# Nanobody changes at the interface with a Rap1a immunity protein

The target is a Rap1a immunity protein domain-containing protein from Pseudomonas.

Target sequence: MNAWIGAVALAGTLASGSATAAPVATGNELLQWCKKVLSDNEAESTSYTAGYCTAVVVTVGDLVKSINHDLGPKLQICVPSGVSNGQMVRVLVKYLEANPEKLHINATALTIFATQQAFPCKG

Starting nanobody, numbered sequentially along the chain: QVQLQESGGGLVEAGGSLRLSCLGSGLISSLVVLGWFRQAPGKEREFVASIITVADVINYADSVKGRFTISRDNAKNTVYLQMSSLKPEDTAVYYCAGKELGKPRVWGQGTQVTVSS

Predicted complex (target, then binder):
């Protein structure tokens, strides 16, 4: 119930143009958004909520590049050249579906975890 | 640039506990990562713990997992390192570190921790 209210409040706030702060997105919302990116239905894959997924993936990718040396040597992330945002979304969806017990965790943290698991630096 | 100052170091017996503090001169909430490093005599500085602040993602070196806890208190503008089950191998100068996006990592001056056997 509360997660549904939070998701509706976020979408409603953005649609109304209100400056009211929305709840922080969790893995529950992120999974729904990212599955739209991968949909064969063009209306879904070009929707505003599919855009939220892409924004999270891009922003986290840039953050990780900036702070990689602060993650500890075994937790550093080495994304190969040529990995597209679409591939990262597929990686993220796989992680979220495999880890339903973590879906209450904030979306940024889960995206970091998914990236760390998929692309550890070889040491 | 934010400046960092460590305190709370000292002499402690093996098995004991100690809490280090790191006070910022500017808001530590502006730092996207906060952490602790240490350097023992004759060794290179090594990673101990970090917080990715925007996501509260915490990482520890394997050598300290389960014994050390990193935390922060934004109201007090302070990063902490709670150390327990201390070993002589933990003897080092401990450094607080932080990074703003687009700026070099900043370091404190360090605080000595000595663990006697």
């Amino acid at each position: 119930m509360n997660a549904w209210i939070g998701a509706v409040a976020l979408a409603g706030t953005l649609a109304s143009g209100s400056a009211t702060a929305a709840p922080v997105a969790t893995g529950n919302e992120l999974l729904q958004w990212c599955k739209k990116v991968l949909s064969d239905n063009e209306a879904e894959s070009t929707s505003y909520t599919a855009g939220y997924c892409t924004a999270v993936v891009v922003t986290v990718g840039d953050l990780v590049k900036s702070i990689n040396h602060d993650l500890g040597p075994k937790l550093q992330i080495c994304v190969p050249s040529g990995v597209s945002n679409g591939q990262m979304v597929r990686v993220l969806v796989k992680y979220l579906e495999a880890n339903p017990e973590k879906l209450h965790i904030n979306a940024t943290a889960l995206t970091i975890f998914a990236t760390q698991q998929a692309f550890p630096c070889k040491g | 640039q934010v400046q960092l100052q460590e305190s709370g170091g000292g002499l402690v017996e093996a098995g004991g506990s100690l809490r280090l503090s790191c006070l910022g001169s500017g808001l530590i909430s502006s730092l996207v990562v906060l952490g602790w490093f240490r350097q023992a005599p004759g060794k290179e500085r090594e990673f101990v713990a970090s917080i990715i602040t925007v996501a509260d993602v915490i990482n520890y070196a394997d050598s300290v997992k389960g014994r050390f806890t990193i935390s922060r208190d934004n109201a007090k503008n302070t990063v902490y390192l709670q150390m327990s089950s201390l070993k002589p191998e933990d003897t080092a100068v401990y450094y607080c570190a932080g990074k703003e996006l687009g700026k070099p990592r900043v370091w404190g001056q360090g605080t000595q921790v000595t663990v006697s056997s």

All structures and binding effects described here are computed predictions, and none is a laboratory measurement.

## CDR2 and the target's helical surface

The first variant gives the binder valine in place of Ile52 and leucine in place of Val54, both in CDR2, and serine in place of Arg105 in CDR3. It greatly underperforms the starting design, the initial template, in silico. In the template, Ile52 lies against target Ile67, Leu71 and Ile112, Val54 grazes target Leu63, and Arg105 forms a salt bridge with target Asp70. The variant cannot be docked reliably. Lost hydrophobic bulk and lost charge pairing are both possible causes.

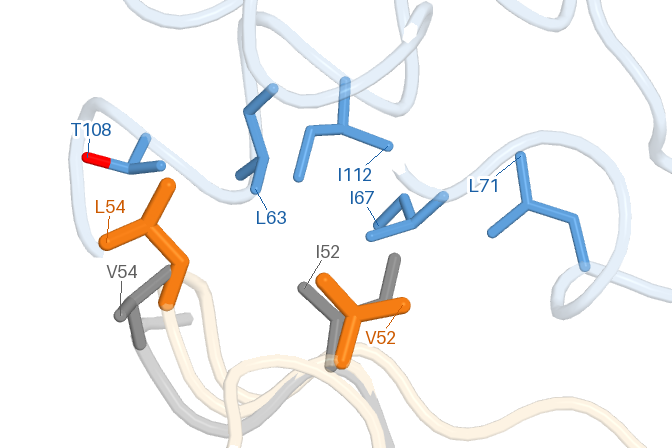
Valine at 52 and leucine at 54, overlaid on the template's pose near target Leu63, Ile67, Leu71 and Ile112, with old side chains gray, new ones orange and target residues blue. In every panel, a dashed line is a polar contact in that particular model; the text follows the consensus of the predictions, so the two can differ.

Next come tryptophan in place of the binder's Val32 (CDR1), tyrosine in place of Val57 (CDR2) and glycine in place of Lys99 (CDR3). Predicted binding is sharply reduced, and the placement is uncertain. Val32 originally meets target Leu63, Val57 meets target Ala109 and Phe113, and Lys99 only brushes target Ser66 and Asp70. The rings may be too large for the valine sites, although no change is isolated.

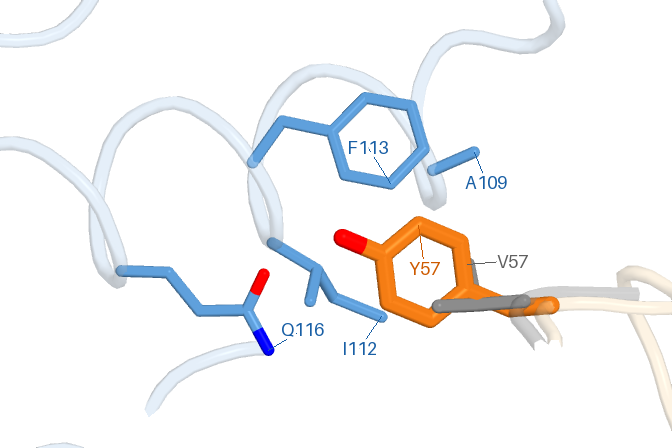
Tyrosine at 57, overlaid on the template's pose near target Ala109, Ile112 and Phe113.

With leucine in place of the binder's Val57 alone, predicted binding is essentially unchanged. The longer side chain keeps target Phe113 and trades Ala109 for Ile112. Meanwhile binder Ile52 loses target Ile112, and binder Asn59 takes over from framework Phe47 at target Leu71. Contacts seem merely redistributed, and the template stands.

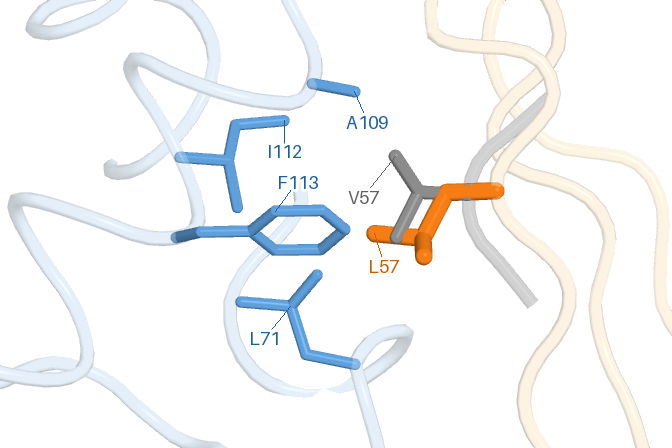
Leucine at 57 near target Ala109, Ile112 and Phe113.

Leucine in place of each of the binder's Ser50 (CDR2), Val57 and Arg105 underperforms by a wide margin in silico. No dependable pose emerges. Since Leu57 alone is tolerated, suspicion falls on the other changes. Both put a nonpolar group where a polar one met target Asp70, lightly for Ser50 and through a salt bridge for Arg105.

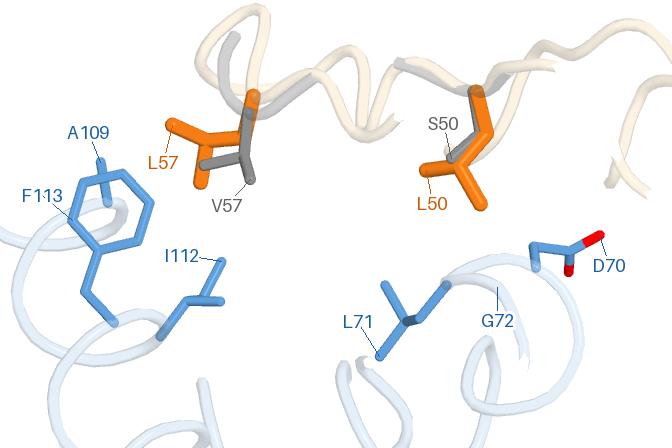
Leucines at 50 and 57, overlaid on the template's pose near target Asp70, Leu71, Ile112 and Phe113.

## The CDR3 edge and the CDR2 hydrophobic contacts

Tryptophan in place of Leu101, in the binder's CDR3, leaves predicted binding about the same. Leucine only skims target Leu63 and Ser66, whereas the indole rests on target Asp62 and Leu63, and binder Lys99 settles against target Ser66. The contacts do not explain why this brings no gain. The change is not kept.

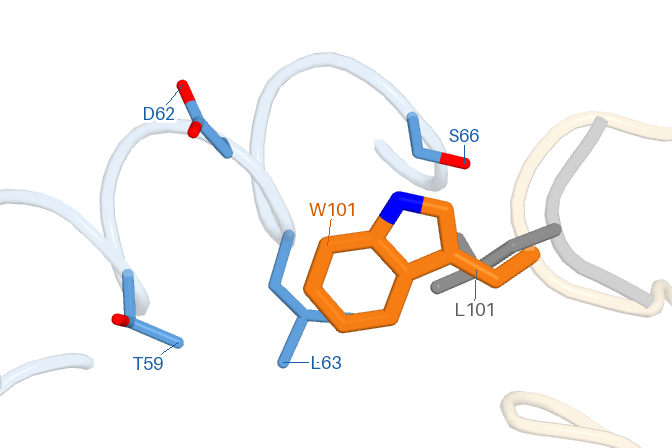
Tryptophan at 101 near target Asp62, Leu63 and Ser66.

A variant with leucine in place of the binder's Val57, phenylalanine in place of Asn59 (CDR2) and arginine in place of Lys103 (CDR3) outperforms the template in silico. Leu57 adds target Ile112 to Ala109 and Phe113, and Phe59 covers target Leu71 as well as Leu75. Neither residue at 103 engages the target consistently. Binder Phe47 and Ser50 gain target Asp70 and binder Val54 gains target Leu63, while Phe47 releases target Leu71 and Ile52 releases target Ile112. A nonpolar ring plausibly suits the target's leucines better than an amide does. All three changes enter the template.

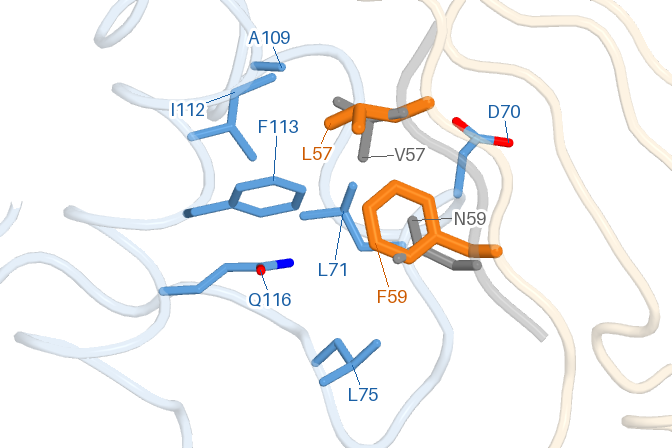
Leucine at 57 and phenylalanine at 59 near target Leu71, Leu75, Ala109, Ile112 and Phe113.

Predicted binding is greatly reduced by glycine in place of the binder's Ala55 in CDR2. Alanine sits against target Thr108 and Ala109, and its backbone hydrogen-bonds to target Asn106. The variant has no reliable pose. Glycine can still form backbone bonds, so the missing methyl group or a looser loop is the likelier cause.

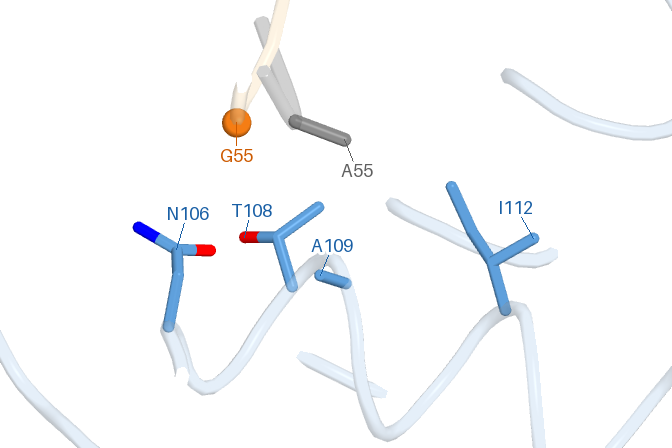
Glycine at 55 near target Asn106, Thr108 and Ala109.

Tyrosine in place of the binder's Ile52, together with threonine in place of Lys99, also underperforms heavily in silico. Ile52 had lain against target Ile67 and Leu71, with Lys99 just reaching target Ser66, and the variant's placement is uncertain. A bulky phenol may fit this aliphatic patch poorly, though the threonine could contribute.

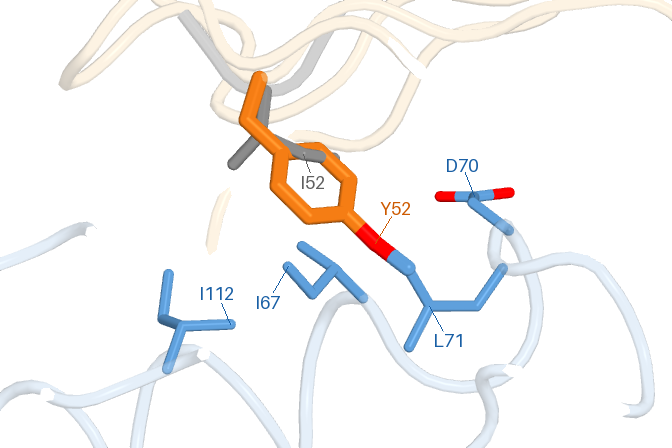
Tyrosine at 52 near target Ile67, Asp70 and Leu71.

For phenylalanine in place of the binder's Leu101, predicted binding is effectively unchanged. Like tryptophan, the ring turns a glancing approach into contact with target Asp62 and Leu63, while binder Phe47 loses target Pro73. This edge appears to accept bulk without rewarding it, and Leu101 stays.

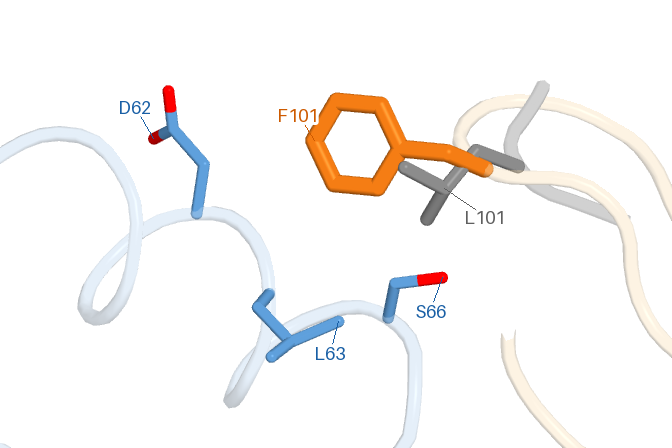
Phenylalanine at 101 near target Asp62, Leu63 and Ser66.

## Target Asp70 and its surroundings

Aspartate in place of Val33, in the binder's CDR1, leaves predicted binding severely reduced. Valine contacts target Ile67 and Asp70, and the variant finds no convincing pose. A carboxylate here would probably be stripped of water by the isoleucine and repelled by the target's aspartate.

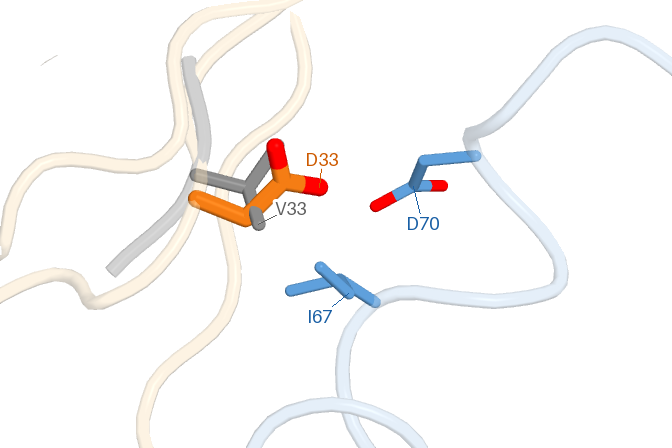
Aspartate at 33 near target Ile67 and Asp70.

With histidine in place of the binder's Arg105, predicted binding is improved. The salt bridge to target Asp70 gives way to a hydrogen bond and close contact with the same residue, and binder Leu101 gains target Leu63. The compact imidazole may supply a polar partner that fits more snugly than arginine. His105 joins the template.

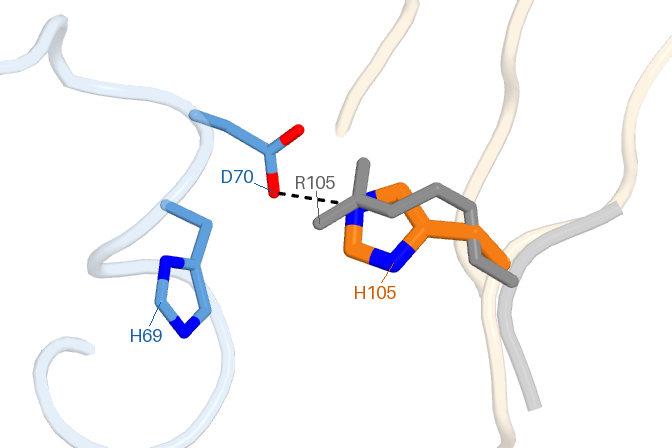
Histidine at 105 near target His69 and Asp70.

The variant carrying valine in place of the binder's Leu57 and aspartate in place of Phe59 strongly underperforms in silico. Position 57 loses target Ile112, and position 59 loses target Leu71 while keeping Leu75. The binder shifts: its Ile52 regains target Ile112, but its Phe47 leaves target Asp70, its Val54 leaves target Leu63, and its Ser50 loses a hydrogen bond to the Asp70 backbone. Valine and leucine were earlier interchangeable at 57, so a charge beside the target's leucines is the likelier problem.

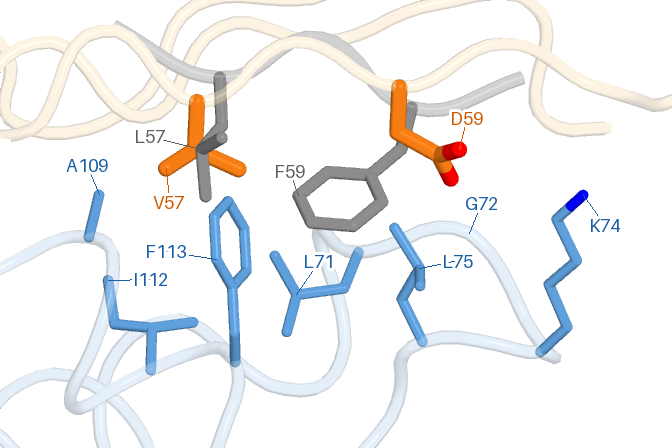
Valine at 57 and aspartate at 59 near target Leu71, Leu75, Ile112 and Phe113.

Arginine in place of the binder's Ser50 gives a large reduction in predicted binding. Serine nestles against target Asp70 and hydrogen-bonds to its backbone, whereas the arginine variant cannot be placed with confidence. Despite the complementary charge, there is probably too little room for a long side chain.

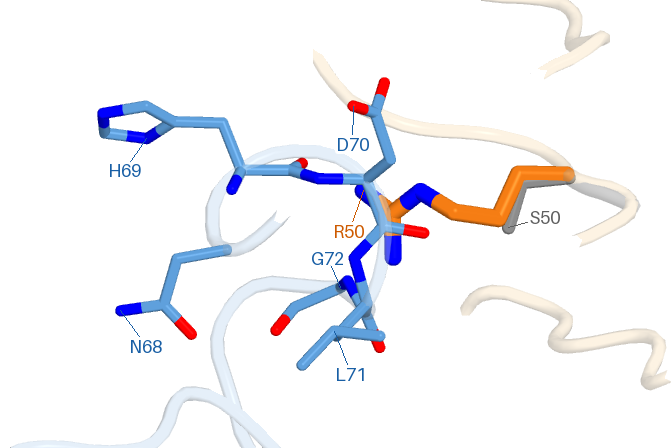
Arginine at 50, overlaid on the template's pose near target His69, Asp70 and Leu71.

Combining leucine in place of the binder's Val32 with threonine in place of Ser50 underperforms in silico. Val32 only grazes target Ile67 in this template, while Leu32 reaches target Leu63. Thr50 preserves the serine's hydrogen bond and contact. However, binder Phe47 loses target Asp70 and binder Leu101 loses target Leu63, suggesting that added bulk at one site or both displaces neighbors.

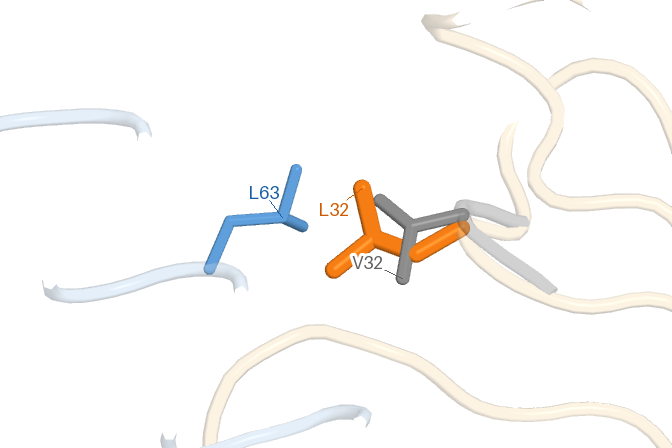
Leucine at 32 near target Leu63, with the template overlaid on the variant's pose.

## Binder positions 55 to 59 and the contacts near target Leu71

Predicted binding is steeply reduced with glutamine in place of the binder's Ala55 and tryptophan in place of Leu57. The original pair covers target Thr108, Ala109, Ile112 and Phe113, and the variant yields no trustworthy pose. Either larger side chain could crowd this helical surface.

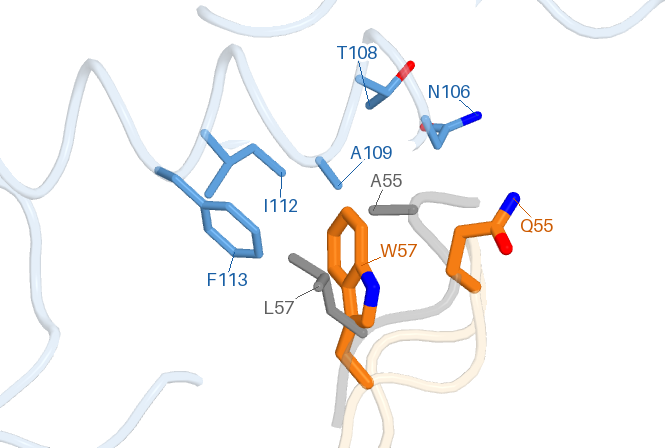
Glutamine at 55 and tryptophan at 57 near target Thr108, Ala109, Ile112 and Phe113.

Asparagine in place of the binder's Phe59 restores the starting residue, and predicted binding is reduced. The amide keeps target Leu71 but not Leu75. Binder Ala55 also loses its hydrogen bond to target Asn106, and binder Leu57 loses target Ala109. This isolated change supports a role for Phe59 in the earlier gain, probably through its nonpolar surface.

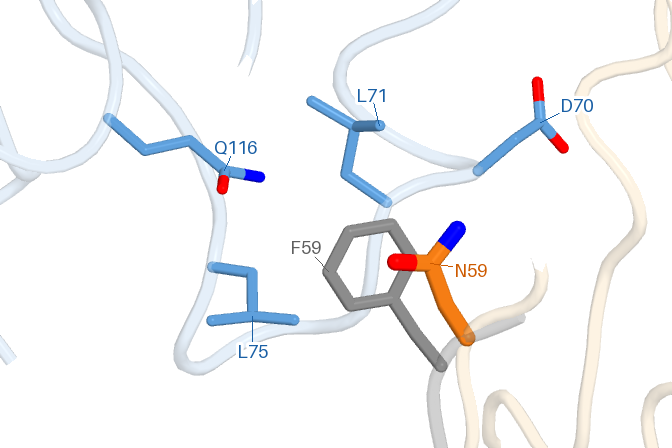
Asparagine at 59 near target Leu71 and Leu75.

Glycine in place of the binder's Ala55, paired with tyrosine in place of Phe59, falls far short of the template in silico. Gly55 retains the backbone bond to target Asn106 but loses Thr108 and Ala109, and Tyr59 touches target Leu75 without Leu71. Glycine alone already gave a large predicted loss, so the effect of the added hydroxyl remains unclear.

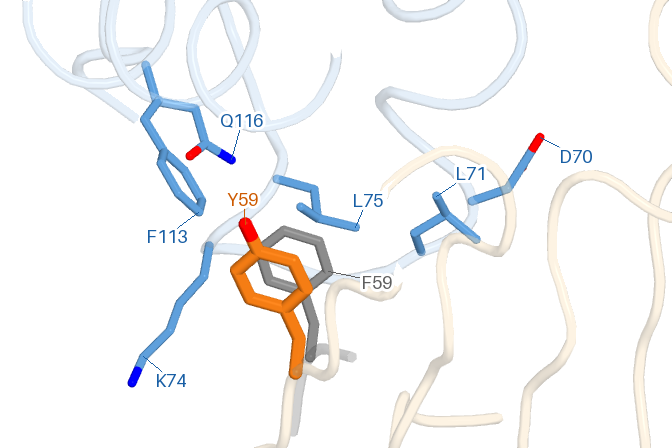
Tyrosine at 59 near target Leu71, Lys74 and Leu75.

Alanine in place of the binder's Val33, with isoleucine in place of Phe59, outperforms the template in silico. Ala33 keeps target Asp70 but gives up Ile67, Ile59 holds target Leu71 and Leu75, and binder Ile52 gains target Asp70. Binder Ala55 loses its bond to target Asn106, and binder Leu57 loses target Ala109 and Ile112. These contacts do not readily explain the gain, and neither change is isolated. Both are carried forward.

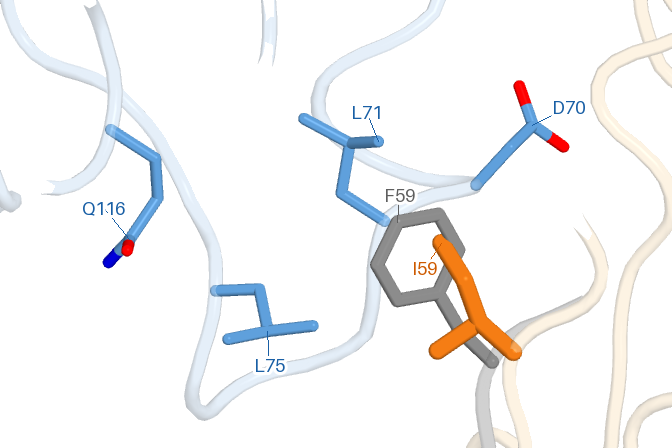
Isoleucine at 59 near target Asp70, Leu71 and Leu75.

## The whole interface

This last variant is the best overall, with a confidently modelled interface and predicted binding greatly improved over the start. It carries Ala33, Leu57, Ile59, Arg103 and His105.

Final sequence: QVQLQESGGGLVEAGGSLRLSCLGSGLISSLVALGWFRQAPGKEREFVASIITVADLIIYADSVKGRFTISRDNAKNTVYLQMSSLKPEDTAVYYCAGKELGRPHVWGQGTQVTVSS

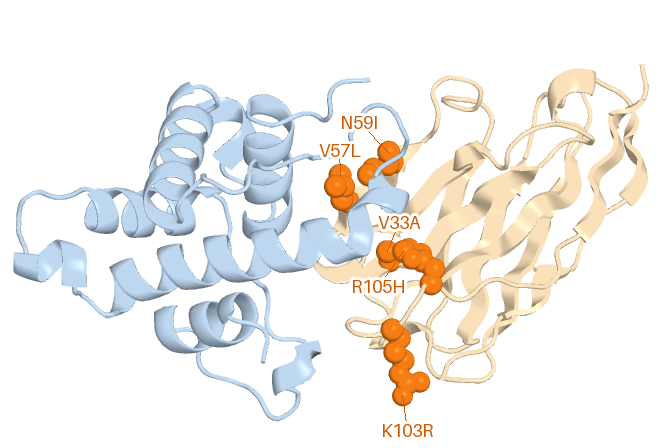
The final complex, with the target pale blue, the binder pale orange and side chains that differ from the start as orange spheres.

The predictions favor a binder that surrounds target Asp70 with compact side chains: a small nonpolar residue at 33, serine at 50 to bond with the target backbone, and histidine at 105 as a polar partner. They also favor hydrophobic cover, with binder Ile52 on target Ile67 and Leu71, isoleucine or phenylalanine at 59 on target Leu71 and Leu75, and leucine or valine at 57 on target Phe113. Binder Ala55 appears to suit target Thr108 and Ala109, while its hydrogen bond seems dispensable.

Binder valines 32 and 54 rest on target Leu63. The framework contributes untested contacts, from Phe37 to target His69, from Phe47 to target Asp70, Gly72 and Pro73, and from binder Asp62 to target Lys74 through a salt bridge.

On the binder, the predictions disfavor aspartate at 33, arginine at 50, glycine at 55 and asparagine at 59. Aspartate at 59 and aromatic rings at 32, 52 or 57 are also suspect, although they appear only in combinations. Larger rings at 101 add contact without predicted benefit.